# Reading a Nanobody Interface on Redox-Active Disulfide Protein 2

The target is redox-active disulfide protein 2 from Bacteria; the sequence used may be only one domain of it. It carries a Cys-Pro-Thr-Cys motif, a type of motif common in proteins that handle thiols and disulfides.

Target sequence: MQIQVLGSGCPTCKKLFELTKQAVAELDLKTEVEYVTDVSKIIEMSVMSSPVLAIDGKPVLLGFLPDIEKIKSILSSGKKTEVKPSKCCCGGKC

The site is one face of a helix plus the loop after it. The helix offers Lys14, Phe17, Glu18, Lys21, Gln22, Val24, Ala25 and Glu26. The loop runs from Asp28 to Val33, and Tyr35 follows on a strand. Charges of both signs therefore sit close to small greasy and aromatic patches.

The binder is a nanobody, a single antibody domain that binds mainly through three loops, CDR1 to CDR3. Its residues are numbered sequentially along the chain, not by an antibody scheme.

Starting nanobody: DVQLQASGGGSVQAGGSLRLSCVASQNLSDSTDLGWYRQVPGSQRERVALIYRSIIRYAGSVEGRFTISRDNAKNSIYLQMNNLKPEDSAVYYCRAQDMRSYWGQGTQVTVSS

Predicted complex (target, then binder):
């Protein structure tokens, strides 16, 4: 299981990264959370929003900051997540 | 950039104890996760212990024998290794991760039977 947070380093992206690390640690998952700022990777996933939480290279959360229980649910179940095509939380345009 | 310097490795008999230290060049925020990893030649580096905020986790093979701790005043993290076994022999690395990962140089631990 590969867990990545993609973002530009904005406060919302950092918070998602921190919450994801906390969720992984609380669930005692043996994988590490990677923070990715590479724009080519964001474009490759066909996403225009940030922050992004991706599992095994597939975005599962886009453009908003969930609570930790939502993150834990996604990591535990591996089920698809609802994507909300709203404004980007990092101060960008969507 | 954070630089990490690991120390405290050495040779001990099985059942012995060692304490590893890792000193950071800068203050470590509470959003930084800290860990100890080990690697034997020919294998992937494995996480032995993690400390992130109030959360502490251990690999199953070391739980109950190893204790990770940190001292924010000294910018240091420690790994107390008790009841050492020959299979604990490895190069041990400390890691700090915020948005980037930083690794210390390895320190060799050798446990003879």

Structures and outcomes here are a prediction model's opinion of the interface, not laboratory results. Each round applies its swaps to the reference, the best design so far, and only a design that scores above the reference replaces it. Try to guess each outcome before reading on.

## Asp33Leu with Met99Glu

In the reference, CDR1 residue Asp33 forms a salt bridge with target Lys21, and CDR3 residue Met99 rests against target Phe17 and Tyr35. This round makes position 33 greasy and position 99 acidic. The double variant scores below the reference, which stays. The model settles on no reliable placement, so the new contacts are unknown. One possible reason is that a charged Glu99 fits poorly beside two aromatic rings, but the swaps are not separated.

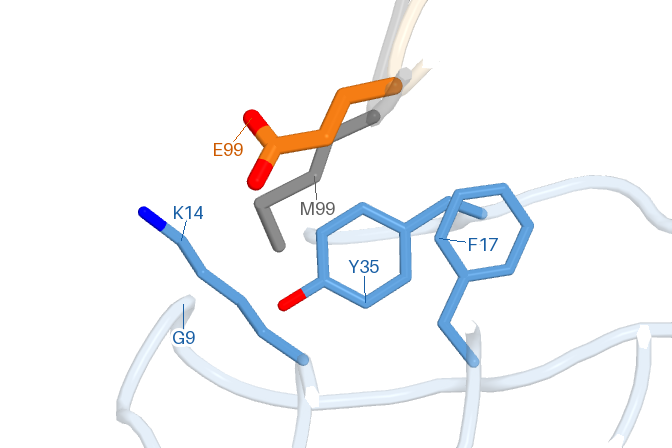
Met99Glu near target residues Gly9, Lys14, Phe17 and Tyr35, with the old side chain in gray, the new one in orange and the target in blue. The close-ups each come from a single predicted structure, whose polar contacts are dashed; the text counts only contacts that most of the models share.

## Arg53Ile with Ile55Ser

Both positions are in CDR2. Arg53 forms a salt bridge with target Glu18, while Ile55 lies against Ala25 and Glu26. The predicted affinity decreases by a large margin, and the reference is kept. Again the binding pose is too uncertain to read contacts from. Ile53 has no charge to offer Glu18, which may contribute; the share of Ile55Ser cannot be told.

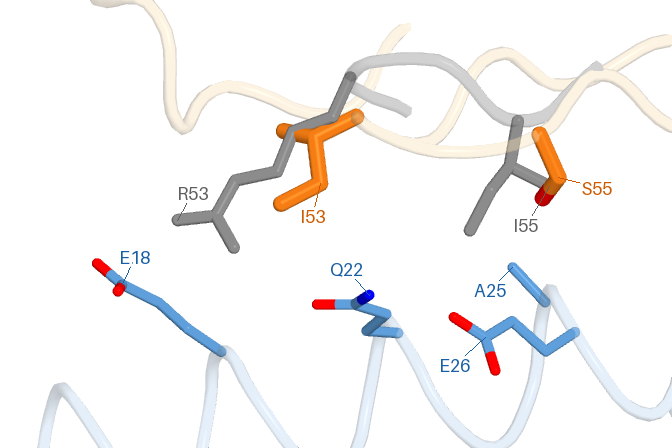
Arg53Ile and Ile55Ser, laid onto the earlier design's pose, with target residues Glu18, Gln22, Ala25 and Glu26.

## Arg95Tyr

Arg95, in CDR3, makes a salt bridge with Glu32 in the target's loop. Here a single swap trades it for an aromatic residue. By the score the variant is far inferior, and the reference does not change. No trustworthy pose emerges, but the likely reason is simple: tyrosine lacks the positive charge that answers Glu32.

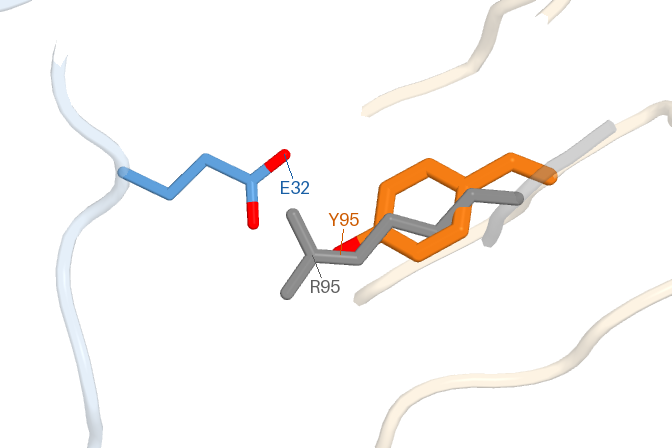
Arg95Tyr beside target residue Glu32.

## Ser31Asn

Ser31 of CDR1 sits against target Glu18, and its backbone hydrogen-bonds to Lys21. Asparagine is somewhat larger and still polar. The variant scores level with the reference, so the swap is not carried forward. Asn31 keeps both contacts and adds a hydrogen bond to Glu18. Presumably one more polar contact on an exposed, charged residue is worth little here.

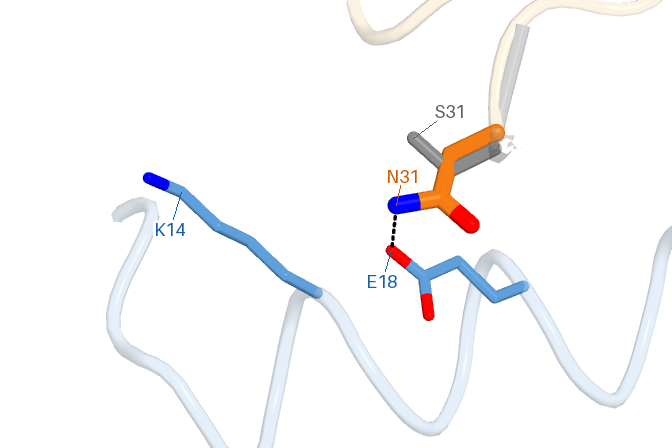
Ser31Asn with target residues Lys14 and Glu18.

## Ile55Thr

Ile55 returns, this time alone, exchanged for a smaller, partly polar side chain. Before the swap it touches target Ala25 and Glu26. Predicted affinity neither increases nor decreases, and the reference stands. Thr55 still lies against both residues and gains a hydrogen bond to Gln22. That new polar contact may offset the lost greasy surface.

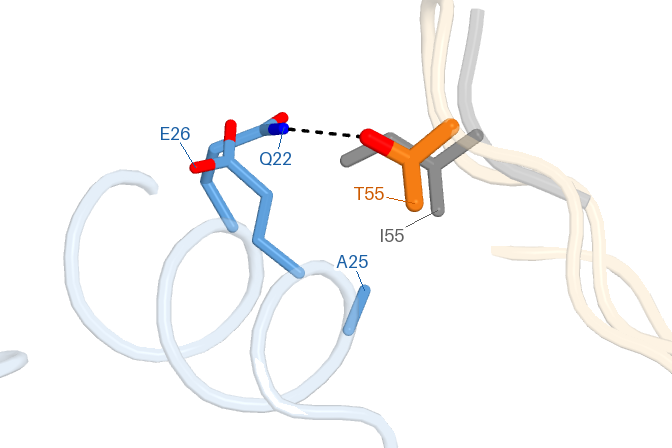
Ile55Thr with target residues Gln22, Ala25 and Glu26.

## Ser31Thr with Asp33Glu

Both swaps are conservative: Ser31, next to Glu18 and Lys21, gains a methyl group, and Asp33, the salt-bridge partner of Lys21, becomes the longer acid. The pair scores about the same as the reference, which remains. Thr31 keeps the old contacts, but Glu33 has only a marginal touch on Lys21, and Arg53 loses its salt bridge with Glu18. The contacts alone do not explain why these losses leave the score unmoved.

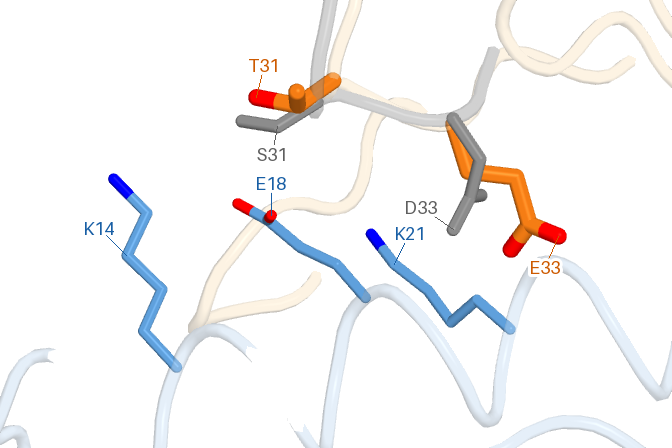
Ser31Thr and Asp33Glu with target residues Lys14, Glu18 and Lys21.

## Arg53Asn with Arg57Lys

Two CDR2 arginines change together. Arg53 pairs with target Glu18; the Arg57 side chain hydrogen-bonds to the backbone of Ala25 and Glu26 and lies against Asp28. The double variant is inferior by a wide margin, so neither swap is kept. Its contacts cannot be read with confidence. Asn53 gives up a positive charge near Glu18, a plausible cost, yet Arg57Lys may matter just as much.

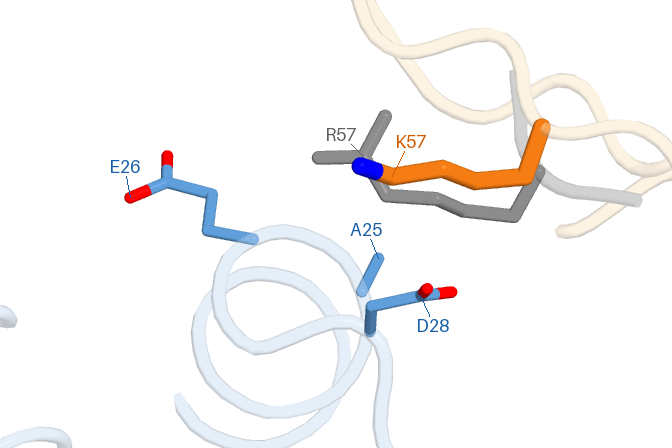
Arg57Lys with target residues Ala25, Glu26 and Asp28.

## Met99Ile

Met99 touches target Phe17 and Tyr35. Isoleucine is also greasy, but branched and more compact. The two designs score alike, and methionine stays in the reference. Ile99 meets the same two residues, which suggests that either greasy side chain serves this patch.

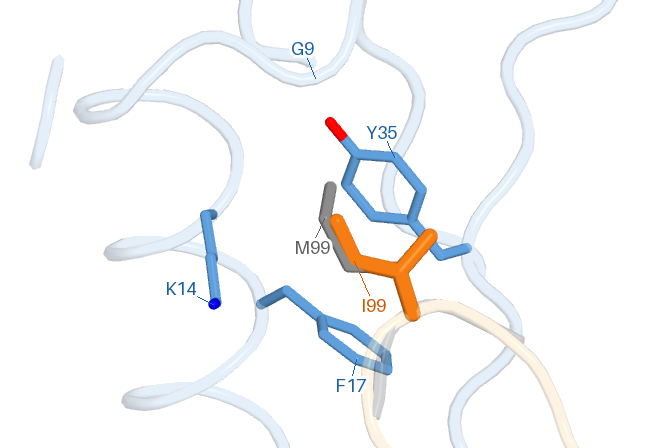
Met99Ile near target residues Gly9, Lys14, Phe17 and Tyr35.

## Asp33Thr with Arg53Gln and Ile55Val

This round alters one CDR1 residue and two in CDR2: Asp33, paired with Lys21; Arg53, paired with Glu18; and Ile55, resting on Ala25 and Glu26. The triple variant scores below the reference and is dropped. No dependable pose is predicted. Two of the swaps remove charges that had partners on the target, a possible cause, but nothing here isolates any of the three.

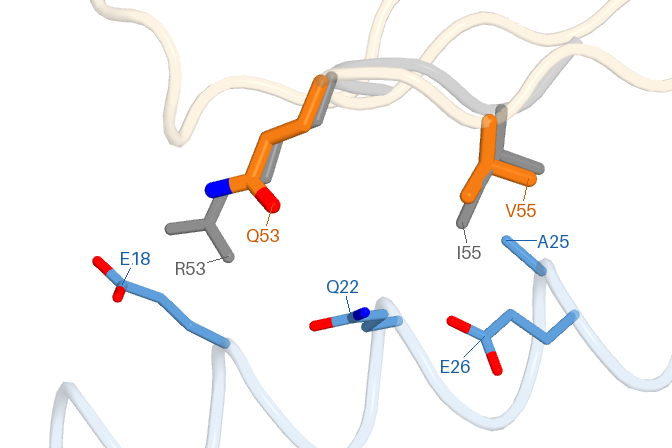
Ile55Val and Arg53Gln with target residues Glu18, Gln22, Ala25 and Glu26.

## Leu50Val with Arg57Tyr and Arg95Gln

Leu50, in CDR2, has only slight contact with target Ala25. Arg57 holds the backbone of Ala25 and Glu26, and Arg95 pairs with Glu32. Predicted affinity decreases greatly, and the reference survives unchanged. The modelled placement is unreliable. The probable trouble is the loss of two positive charges facing an acidic stretch, though the round cannot divide the blame.

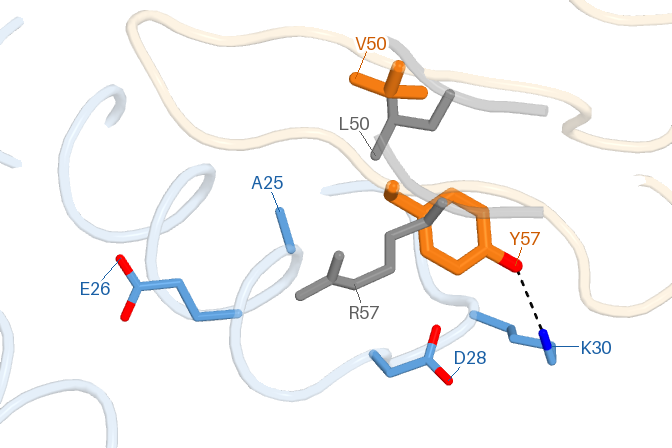
Arg57Tyr and Leu50Val with target residues Ala25, Glu26, Asp28 and Lys30.

## Asp33Ala with Ile55Asp and Arg95Tyr

Asp33 and Arg95 give up their salt bridges with target Lys21 and Glu32, while Ile55, beside Ala25 and Glu26, turns acidic. This combination is far inferior by the score, and the reference holds. Its pose is not resolved with any confidence. Arg95Tyr has already scored far below on its own, so the missing charge opposite Glu32 may be enough; the other two swaps remain untested singly.

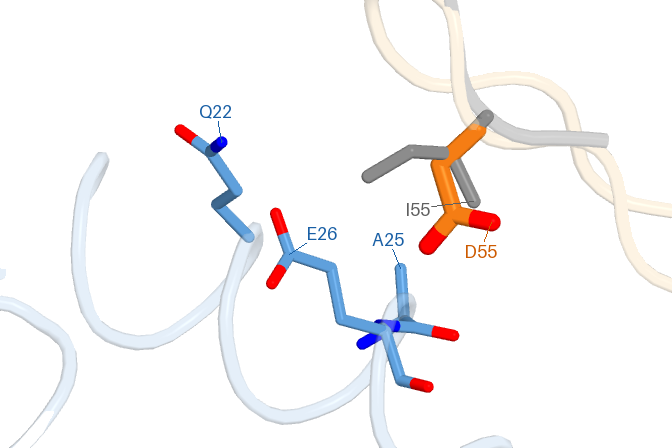
Ile55Asp, laid onto the earlier design's pose, with target residues Gln22, Ala25 and Glu26.

## Asp33Trp with Ile55Thr and Met99Tyr

Asp33 pairs with target Lys21, Ile55 covers Ala25 and Glu26, and Met99 touches Phe17 and Tyr35. Two of the three become large aromatics. The variant scores above the reference and replaces it, so all three swaps carry forward.

Trp33 now lies against Lys21, Val24 and Ala25. Thr55 contacts Gln22, Ala25 and Glu26, as it did alone. Tyr99 reaches Lys14, Phe17 and Tyr35 and hydrogen-bonds to Glu18. Elsewhere, framework residue Arg47 gains a salt bridge with Glu32 and a side-chain hydrogen bond to the backbone of Thr31, while Ser31 loses its packing on Glu18 and Gln97 its backbone hydrogen bond to Lys21. Since Ile55Thr alone changed nothing, the gain may come from the wider surface covered by the aromatics, but Trp33 and Tyr99 are not separated.

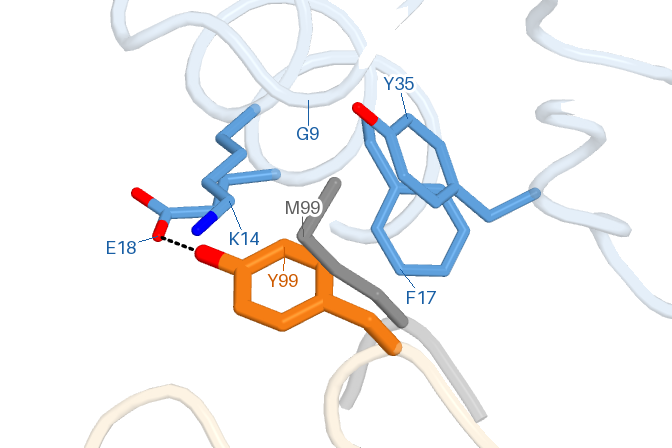
Met99Tyr near target residues Gly9, Lys14, Phe17, Glu18 and Tyr35.

## Ser31Tyr with Arg95Gly

In the new reference, Ser31 keeps its backbone hydrogen bond to Lys21, and Arg95 both touches and pairs with Glu32. The swaps enlarge the first and strip the second to a bare backbone. The result scores below the reference, which stays. Tyr31 rests on Glu18 and keeps the backbone bond, but Gly95 has no lasting target contact, and Tyr37 stops packing against Glu32. Glycine has no side chain to answer Glu32, a likely cost, though Ser31Tyr is not cleared.

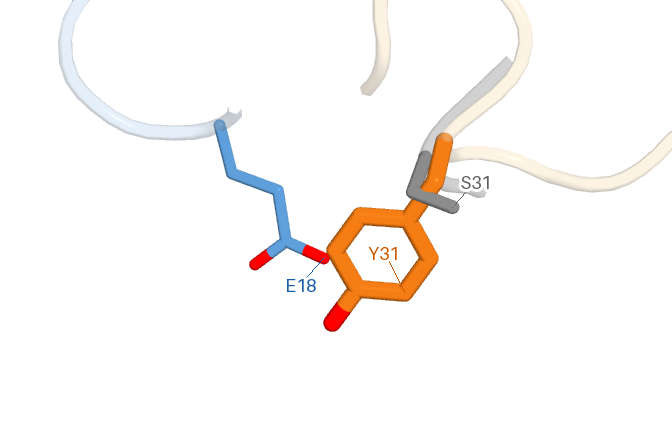
Ser31Tyr beside target residue Glu18.

## Arg57Glu

Arg57 grips the backbone of target Ala25 and Glu26 through its side chain and lies against Glu26 and Asp28. This single swap reverses its charge. The variant scores far below the reference, which is retained. Its pose is too doubtful to describe. An acid placed near Glu26 and Asp28 should be repelled, the probable reason.

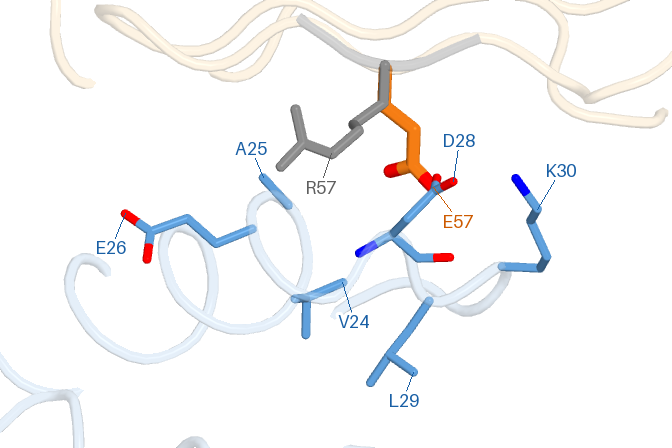
Arg57Glu, laid onto the earlier design's pose, with target residues Val24, Ala25, Glu26, Asp28, Leu29 and Lys30.

## Asp30Ile with Ser31Asn

Asp30 has no steady contact with the target; its neighbor Ser31 offers only a backbone hydrogen bond to Lys21. Predicted affinity increases, and both swaps join the reference. Ile30 still makes no steady contact, while Asn31 keeps the backbone bond, packs against Glu18 and hydrogen-bonds to it. That polar contact may help, but Ser31Asn scored level in the starting design, so the roles of Ile30 and the changed surroundings stay open.

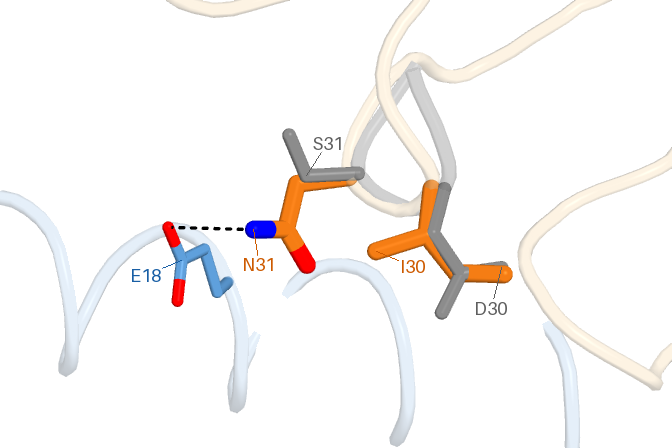
Ser31Asn and Asp30Ile with target residue Glu18.

## Asp98Glu

Asp98, in CDR3, meets target Lys21 through a backbone hydrogen bond. The swap lengthens the side chain and keeps its negative charge. The variant is superior by the score and becomes the reference. Glu98 shows the same backbone bond and nothing new, so the contacts do not explain the gain.

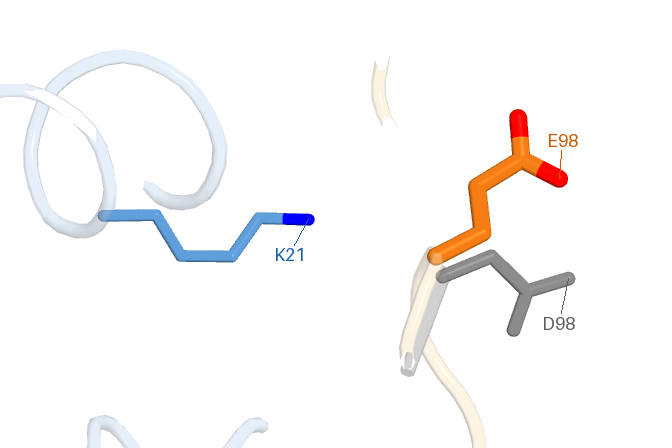
Asp98Glu beside target residue Lys21.

## The Final Design

The last reference is the best design overall, with six swaps: Asp30Ile, Ser31Asn, Asp33Trp, Ile55Thr, Asp98Glu and Met99Tyr. It scores far above the start, and the model is moderately confident in its interface.

Final nanobody: DVQLQASGGGSVQAGGSLRLSCVASQNLSINTWLGWYRQVPGSQRERVALIYRSTIRYAGSVEGRFTISRDNAKNSIYLQMNNLKPEDSAVYYCRAQEYRSYWGQGTQVTVSS

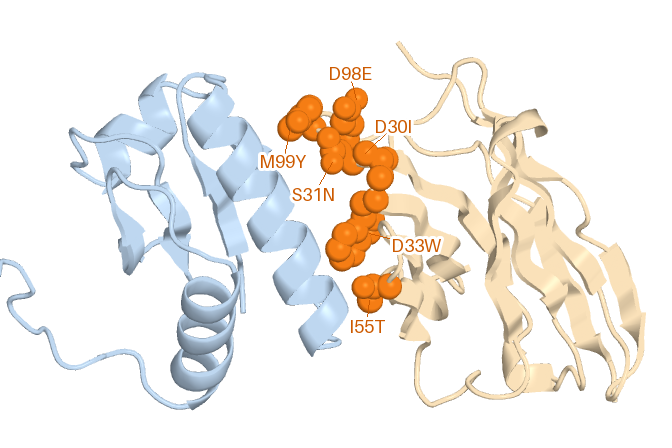
The whole final complex, target in pale blue and binder in pale orange, with the side chains that differ from the start as orange spheres.

## What This Target Wants from a Binder

The predictions favor positive charge opposite the acidic loop. Arg95 is the clearest case: tyrosine alone scores far below, and glutamine and glycine appear only in losing combinations. Arg57 also looks worth keeping. Glutamate alone fails badly there, while lysine and tyrosine fail only in company, so their own effects are unknown.

Along the helix, broad aromatics are favored at positions 33 and 99, although their gain came jointly. Position 99 accepts methionine or isoleucine equally, and its one acidic variant lost alongside another swap. At position 33 the original acid is not essential, since tryptophan sits in the best design.

Position 55 tolerates threonine, which reaches Gln22. Position 31 suits small polar residues, with asparagine neutral at first and later part of a gain. Arg53 calls for caution: every design that replaced it scored lower, always with other swaps, yet its salt bridge could vanish without cost. Glu98 is favored for reasons the contacts do not show.

Above all, avoid removing the positive charge that faces Glu32, or placing a negative one beside Glu26 and Asp28.